# Trials on a nanobody against TorD

The target is the cytoplasmic chaperone TorD from Psychrobacter, possibly just one domain of it.

Target sequence: MREIDKLLSPLEALQKAVETAGGQTELAKSIDPNQEKLKQQNIWNWLNRDKKTSAKWVVKVSQATGVSCHELRPDIFPEPANDPSNQQDLA

Starting nanobody, numbered sequentially along the chain: DVQLVESGGGLVQAGGSLGLSCAASGTIFEPLLVGWYRQAPGKQREMVATSPPGLSANYADSAKGRFTISRDNAKNTVYLQMNSLKPEDTAVYYCNYIFLDDDENILNYWGQGTQVTVSS

Folding the sequences together gives this model.
């Protein structure tokens, strides 16, 4: 059973995503290479001000890092109702 | 304001197939998550399938391999194709849309439900 005797907080999941990408700038570039809409400062604000990933960007953060949408924003993305083996791979 | 209109429910024999659809209308925002849930008599509502945009769909174990969720974003419609139906699939099926509005508020909408009955 993998759901998760210990769900990361939204902040901890975001920190994991930042670490996976190699830093705040690297995460921003992986999502928006031209950095016209998403910059390091935005991710700094998520980490330090909001304590969670922006709902607007959560899917793209998940795609870039493999940290699931459920881990990043459990308030939006509910866990599957059954067997953890039924979860899809992180993108 | 958003209205969800479900259709496609009905009576079908075991082993048969049925396609559900759910069209969203009104003030439409970009969906964060769409999905199908069901509730059988005397049971709690359970997830059947969810589809986050740009990521793989999630399926309940009971649906995996038999049901397929799909989306037509141009029509703001989500579908559930149900194959190899069993009597235990009998339930009211509900679509669910989660939107993000321009102010980044999370808006959660449910359909009225459509009955699916699978006879032996």
């Amino acid at each position: 059973m993998r759901e998760i005797d210990k769900l990361l907080s939204p902040l901890e999941a975001l920190q994991k995503a930042v670490e996976t990408a190699g830093g705040q700038t690297e995460l921003a570039k992986s999502i928006d290479p031209n950095q016209e809409k998403l910059k390091q400062q935005n991710i700094w604000n998520w980490l330090n001000r909001d304590k969670k990933t922006s709902a607007k960007w959560v899917v793209k953060v998940s795609q870039a890092t493999g940290v699931s949408c459920h881990e990043l924003r459990p308030d939006i993305f509910p866990e599957p109702a059954n067997d953890p083996s039924n979860q899809q791979d992180l993108a | 304001d958003v209205q969800l209109v479900e259709s496609g429910g009905g009576l079908v024999q075991a082993g048969g197939s049925l396609g559900l659809s759910c069209a969203a209308s009104g003030t439409i925002f970009e969906p964060l998550l769409v999905g199908w849930y069901r509730q059988a008599p005397g049971k709690q509502r359970e997830m059947v399938a969810t589809s986050p945009p740009g990521l793989s769909a999630n399926y309940a174990d009971s649906a995996k391999g038999r049901f397929t969720i799909s989306r037509d974003n141009a029509k703001n419609t989500v579908y559930l194709q149900m194959n190899s139906l069993k009597p235990e699939d009998t339930a009211v099926y509900y679509c669910n849309y989660i939107f993000l509005d321009d102010d980044e508020n999370i808006l959660n909408y449910w359909g009225q439900g459509t009955q699916v009955t699978v006879s032996s």

Every structure and binding effect here is a model's informed guess, and none has been measured.

## Trial 1: leucine 55 to asparagine, asparagine 58 to glycine

In the starting binder, our first template, CDR2's Leu55 rests against target Val59 and Gln63, while Asn58 has no steady partner. Predicted binding is weaker, and the model cannot place the variant reliably. Losing a hydrophobic side chain or loosening the loop with glycine could be responsible.

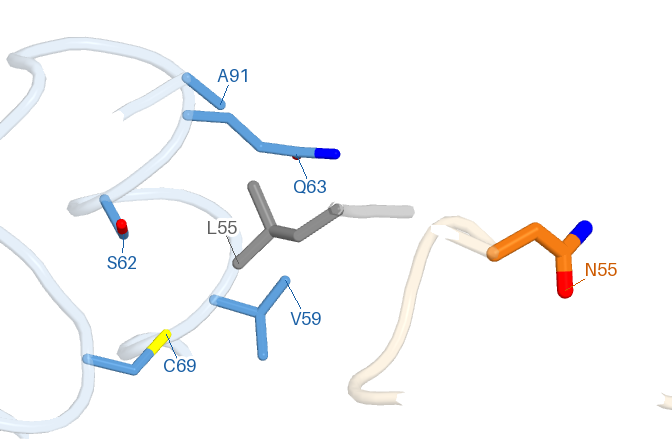
Leucine 55 to asparagine, overlaid on the template's pose near target Val59 and Gln63, with the old side chain gray, the new orange and target residues blue. The close-ups each come from a single predicted structure, whose polar contacts are dashed; the discussion ignores those that don't recur across predictions.

## Trial 2: leucine 55 to phenylalanine

This replacement puts an aromatic ring where binder Leu55 meets target Val59 and Gln63. Computed binding goes down, and the pose is uncertain. Hydrophobicity alone seems insufficient here, so shape probably matters too.

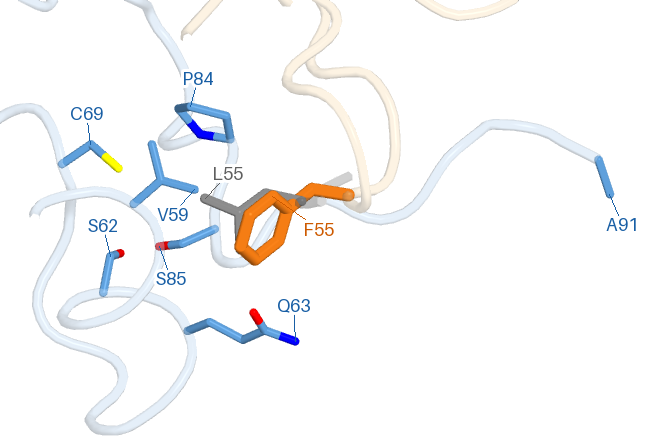
Leucine 55 to phenylalanine, near target Val59, Ser62 and Gln63.

## Trial 3: leucine 100 and isoleucine 106 to tyrosine

In CDR3, Leu100 touches target Ala55 and Lys56, and Ile106 touches target Ile76. Predicted affinity falls sharply, with no dependable pose. One or both rings may be too bulky for this patch.

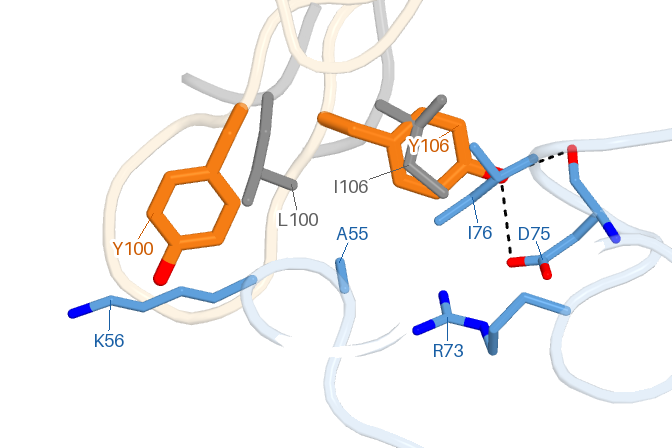
Leucine 100 and isoleucine 106 to tyrosine, near target Ala55, Lys56 and Ile76.

## Trial 4: tyrosine 59 to methionine

Binder Tyr59 makes no lasting contact with the target. The variant is superior by the score and becomes the template. The pose shifts, and Met59 just grazes target Pro80. A slimmer, flexible side chain may let the binder settle differently.

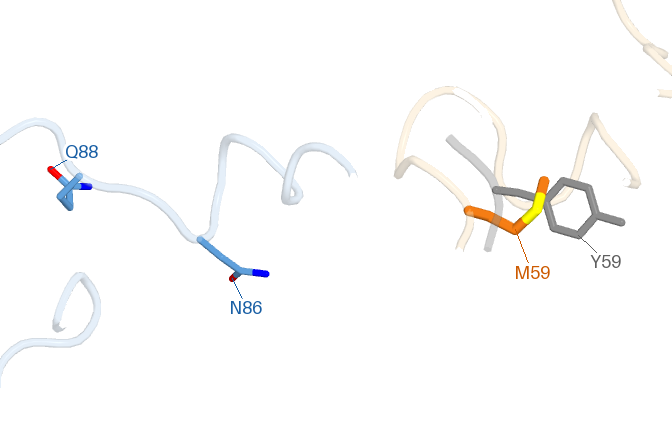
Tyrosine 59 to methionine, near target Asn86 and Gln88.

## Trial 5: proline 31 to leucine

Pro31, in CDR1, has no consistent target partner. Predicted binding is stronger, so the replacement is kept. Leu31 finds no partner either, and binder Leu32, Asn58 and Glu104 lose touch with target Phe77, Pro80 and Lys56, respectively. The contacts do not explain this gain.

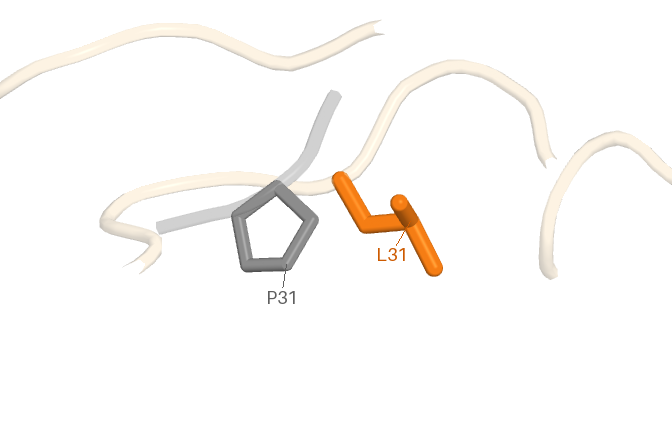
Proline 31 to leucine, with no target residue close enough to draw.

## Trial 6: leucine 32 to arginine, serine 51 to glutamate

Binder Leu32 lies against target Ile76, whereas Ser51 has no stable contact. Computed binding drops steeply, and no trustworthy pose emerges. Putting a charge against hydrophobic Ile76 is plausibly costly, though the glutamate may also contribute.

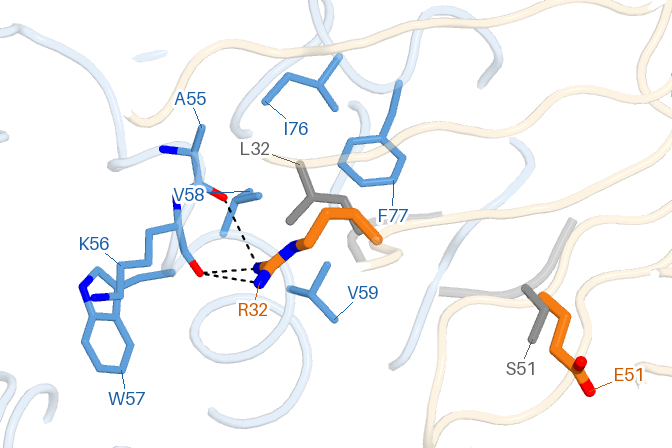
Leucine 32 to arginine and serine 51 to glutamate, near target Val59, Ile76 and Phe77.

## Trial 7: glycine 54 to lysine

The backbone of binder Gly54 hydrogen-bonds to target Gln63. With lysine, predicted affinity falls. Lys54 keeps that bond and leans on Gln63, but hydrogen bonds vanish elsewhere: binder Ala57 to target Gln88, and binder Met59 and Asp61 to target Asn86. In this pose, those losses probably outweigh the added packing.

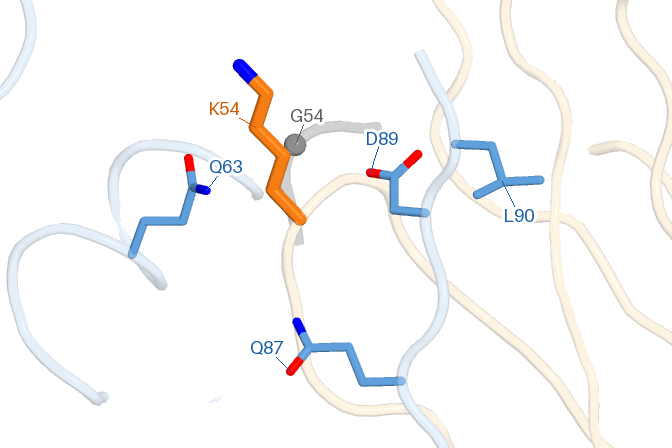
Glycine 54 to lysine, near target Gln63, Gln87 and Asp89.

## Trial 8: leucine 32 to tyrosine, alanine 57 to threonine

Binder Leu32 contacts target Ile76, and Ala57 sits against target Gln88, their backbones hydrogen-bonded. Predicted binding is much weaker, and the placement is unreliable. Both side chains grow, so either could crowd its partner.

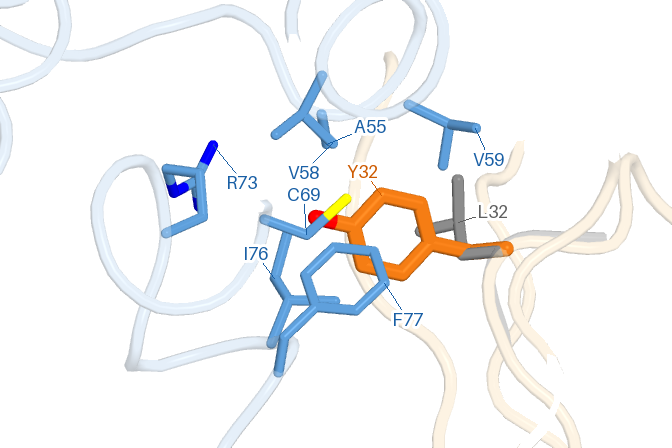
Leucine 32 to tyrosine, overlaid on the template's pose near target Ile76 and Phe77.

## Trial 9: proline 53 to phenylalanine, alanine 57 to histidine

Binder Pro53 skims target Val59, while Ala57 holds target Gln88 through packing and a backbone bond. The pair is inferior by the score. Phe53 still only skims Val59, and His57 trades Gln88 for faint contact with target Gln87 and Asp89. Binder Met59 also loses Gln88 and its backbone bond to Asn86. The added bulk seems to dislodge the target's tail.

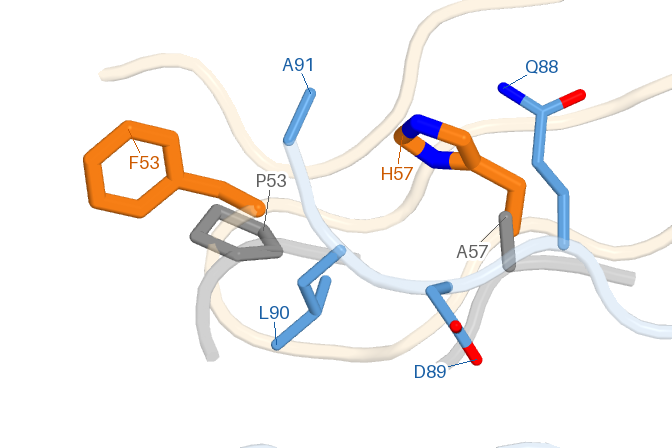
Proline 53 to phenylalanine and alanine 57 to histidine, near target Gln88 and Asp89.

## Trial 10: leucine 33 to asparagine, threonine 50 to aspartate

Binder Leu33 presses on target Phe77, and Thr50 has no regular partner. Computed binding goes up, and both replacements enter the template.

Asn33 still touches Phe77 and adds a hydrogen bond to the backbone of target Ile76, while Asp50 brushes Pro78. The pose shifts: framework Met47 gains target Pro78 and Pro80, and Glu46 gains Ala81. Binder Leu55 leaves Gln63, and the backbone bonds from Ala57 and Met59 to the target's tail disappear. A closer grip on the target's Ile76–Pro80 loop may explain the gain, but neither replacement can be credited alone.

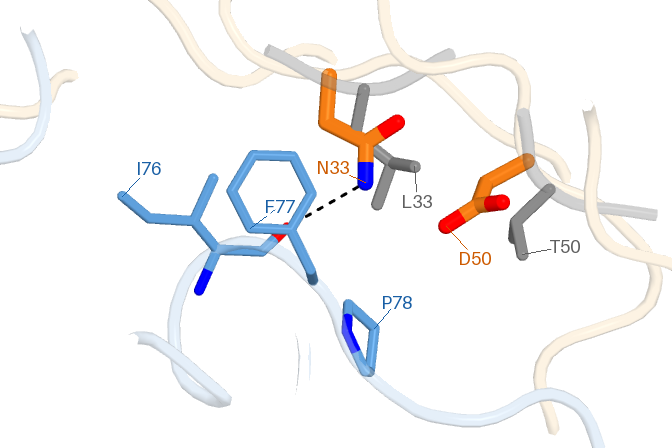
Leucine 33 to asparagine and threonine 50 to aspartate, near target Ile76, Phe77 and Pro78.

## Trial 11: leucine 55 to isoleucine

Binder Leu55 now nestles among target Val59, Cys69 and Phe77. Predicted affinity is essentially unchanged, so the template stays. Ile55 retains Cys69 and Phe77 but not Val59. This hydrophobic patch apparently accepts either isomer.

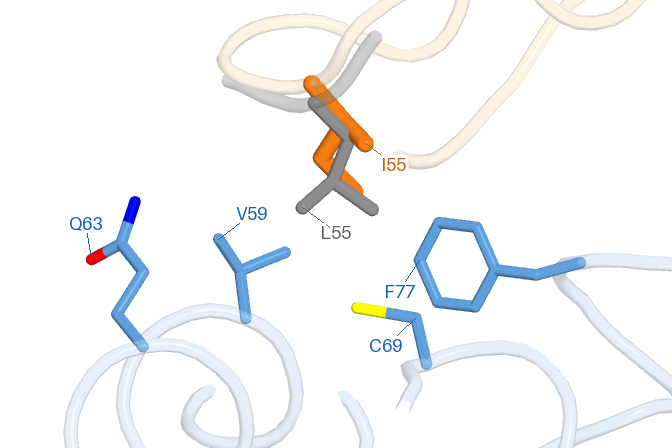
Leucine 55 to isoleucine, near target Val59, Cys69 and Phe77.

## Trial 12: asparagine 58 to threonine

Binder Asn58 lies against target Pro80. Computed binding goes down markedly. Thr58 still reaches Pro80, but the pose moves and binder Met47 loses target Pro78 and Glu79. Asparagine may help align the framework with this loop.

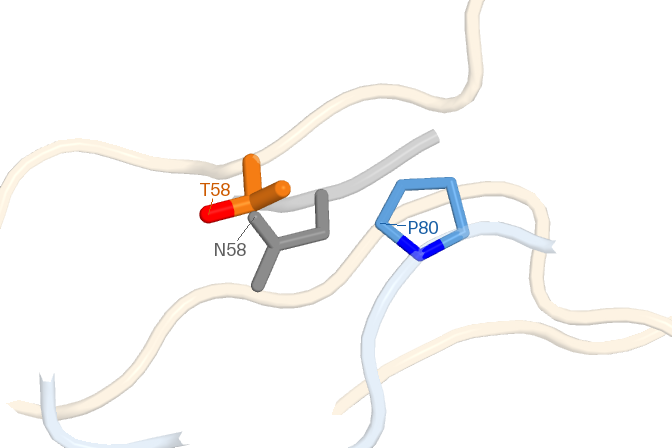
Asparagine 58 to threonine, beside target Pro80.

## Trial 13: leucine 31 to proline, methionine 59 to tyrosine

These replacements restore two starting residues. Binder Leu31 has no steady contact, and Met59 only grazes target Pro80. Predicted binding is weaker, in keeping with trials 4 and 5. Pro31 and Tyr59 show the same sparse contacts, which leave the difference unexplained.

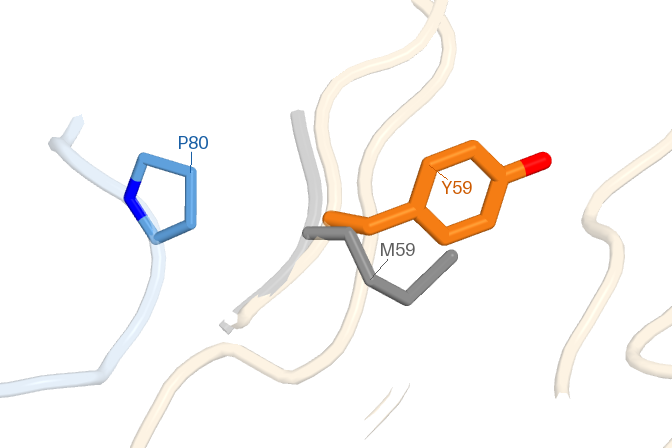
Methionine 59 to tyrosine, beside target Pro80.

## Trial 14: glycine 54 to lysine, leucine 55 to isoleucine

Binder Gly54 makes its backbone bond to target Gln63, and Leu55 touches target Val59, Cys69 and Phe77. Predicted affinity rises, and this variant becomes the template.

Lys54 exchanges the bond for contact with Val59, while Ile55 keeps all three partners. Binder Glu104 gains packing against target Lys56, though Asn33 loses Phe77. Isoleucine alone was neutral, so lysine appears to help, perhaps by covering Val59 with its hydrocarbon stem. It did the opposite in trial 7, suggesting that its value depends on the pose or its neighbor.

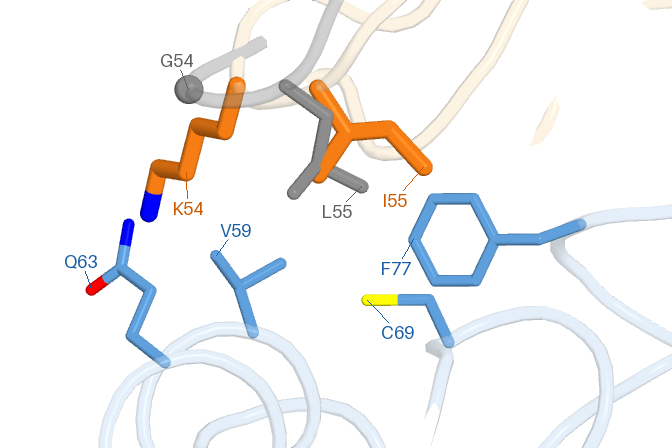
Glycine 54 to lysine and leucine 55 to isoleucine, near target Val59, Cys69 and Phe77.

## Trial 15: proline 52 to methionine

Binder Pro52 rests on target Phe77. The variant is far inferior by the score. Met52 reaches both Cys69 and Phe77, and binder Asn33 regains Phe77. However, the pose shifts, pulling Lys54 off target Val59 and Ile55 off Cys69 and Phe77. The longer side chain seems to displace its own neighbors.

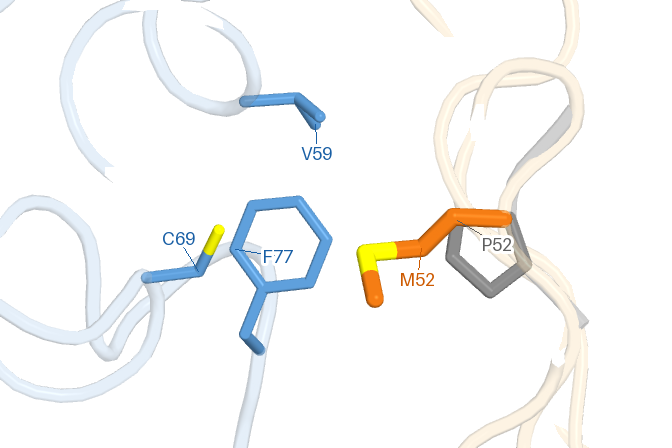
Proline 52 to methionine, with the template overlaid on the new pose near target Val59, Cys69 and Phe77.

## Trial 16: lysine 54 to isoleucine, methionine 59 to tyrosine

Binder Lys54 covers target Val59, and Met59 lightly touches target Pro80. Predicted binding is far weaker. Ile54 only brushes target Gln63, and Tyr59 skims Pro80 and Asn82. Binder Ile55 loses Val59, and Met47 loses Glu79. Uncovering Val59 probably hurts, although tyrosine was already disfavored at position 59.

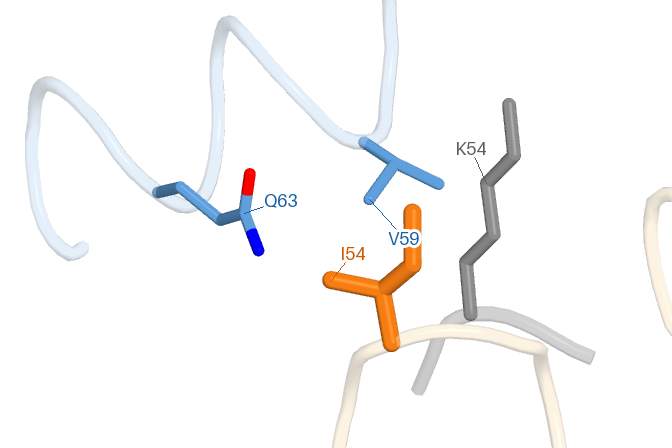
Lysine 54 to isoleucine, near target Val59 and Gln63.

## Trial 17: leucine 32 to tyrosine, glutamate 104 to methionine

Binder Leu32 touches target Ile76, while Glu104 lies along target Lys56 and forms a salt bridge with it. Computed binding plunges, leaving the pose in doubt. Methionine cannot pair with the lysine's charge, and tyrosine may crowd Ile76, so either could be responsible.

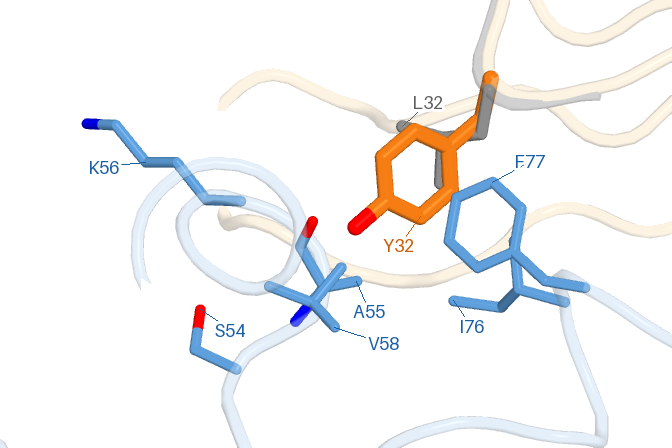
Leucine 32 to tyrosine, overlaid on the template's pose near target Lys56, Ile76 and Phe77.

## Trial 18: asparagine 33 to aspartate, asparagine 58 to glycine

Binder Asn33 hydrogen-bonds to the backbone of target Ile76, and Asn58 contacts target Pro80. Predicted affinity falls a long way, and the model settles on no convincing pose. Aspartate lacks the amide that could donate that bond, and glycine removes the side chain facing Pro80. Either loss may matter.

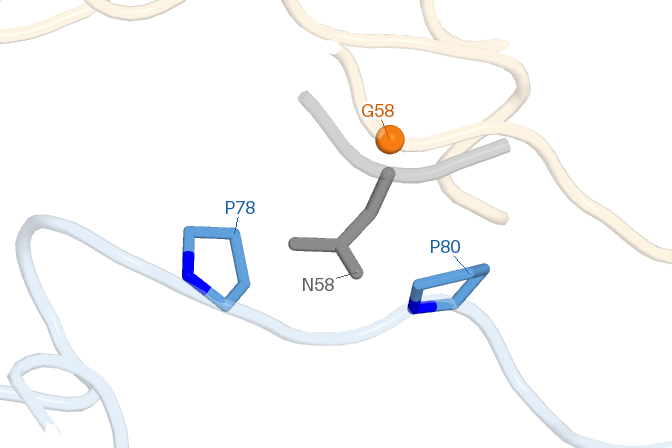
Asparagine 58 to glycine, overlaid on the template's pose near target Pro78 and Pro80.

## The best design and what TorD wants

The design from trial 14 is the best overall, with much stronger predicted binding than the start and a confidently modelled interface. It carries Leu31, Asn33, Asp50, Lys54, Ile55 and Met59.

Final sequence: DVQLVESGGGLVQAGGSLGLSCAASGTIFELLNVGWYRQAPGKQREMVADSPPKISANMADSAKGRFTISRDNAKNTVYLQMNSLKPEDTAVYYCNYIFLDDDENILNYWGQGTQVTVSS

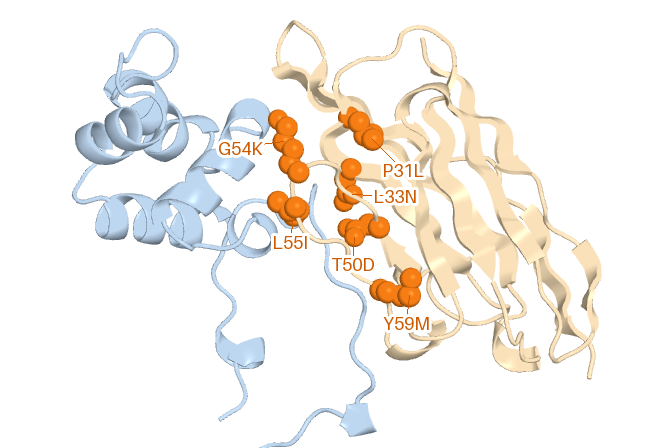
The final complex, with the target pale blue, the binder pale orange and side chains that differ from the start as orange spheres.

The predictions favor aliphatic side chains around target Ile76, supplied by binder Leu32, Ile98 and Ile106, with Asn33 bonding to its backbone. For the target's Val59, Cys69 and Phe77 patch, they favor leucine or isoleucine at binder position 55, compact Pro52 and, in the final pose, Lys54.

Around this core, binder Leu100 and acidic Glu104 meet target Lys56, Met47 and Asn58 hold the loop around Pro80, and Asp61 hydrogen-bonds to Asn86. Leu31 and Met59 are preferred despite making little or no contact.

The predictions argue against aromatic rings at binder positions 32, 55, 59, 100 and 106, a charge at 32 or 33, methionine at 52, and replacing Asn58 or Glu104. The warnings for 32, 33, 100, 104 and 106 are less certain, because they rest on paired replacements.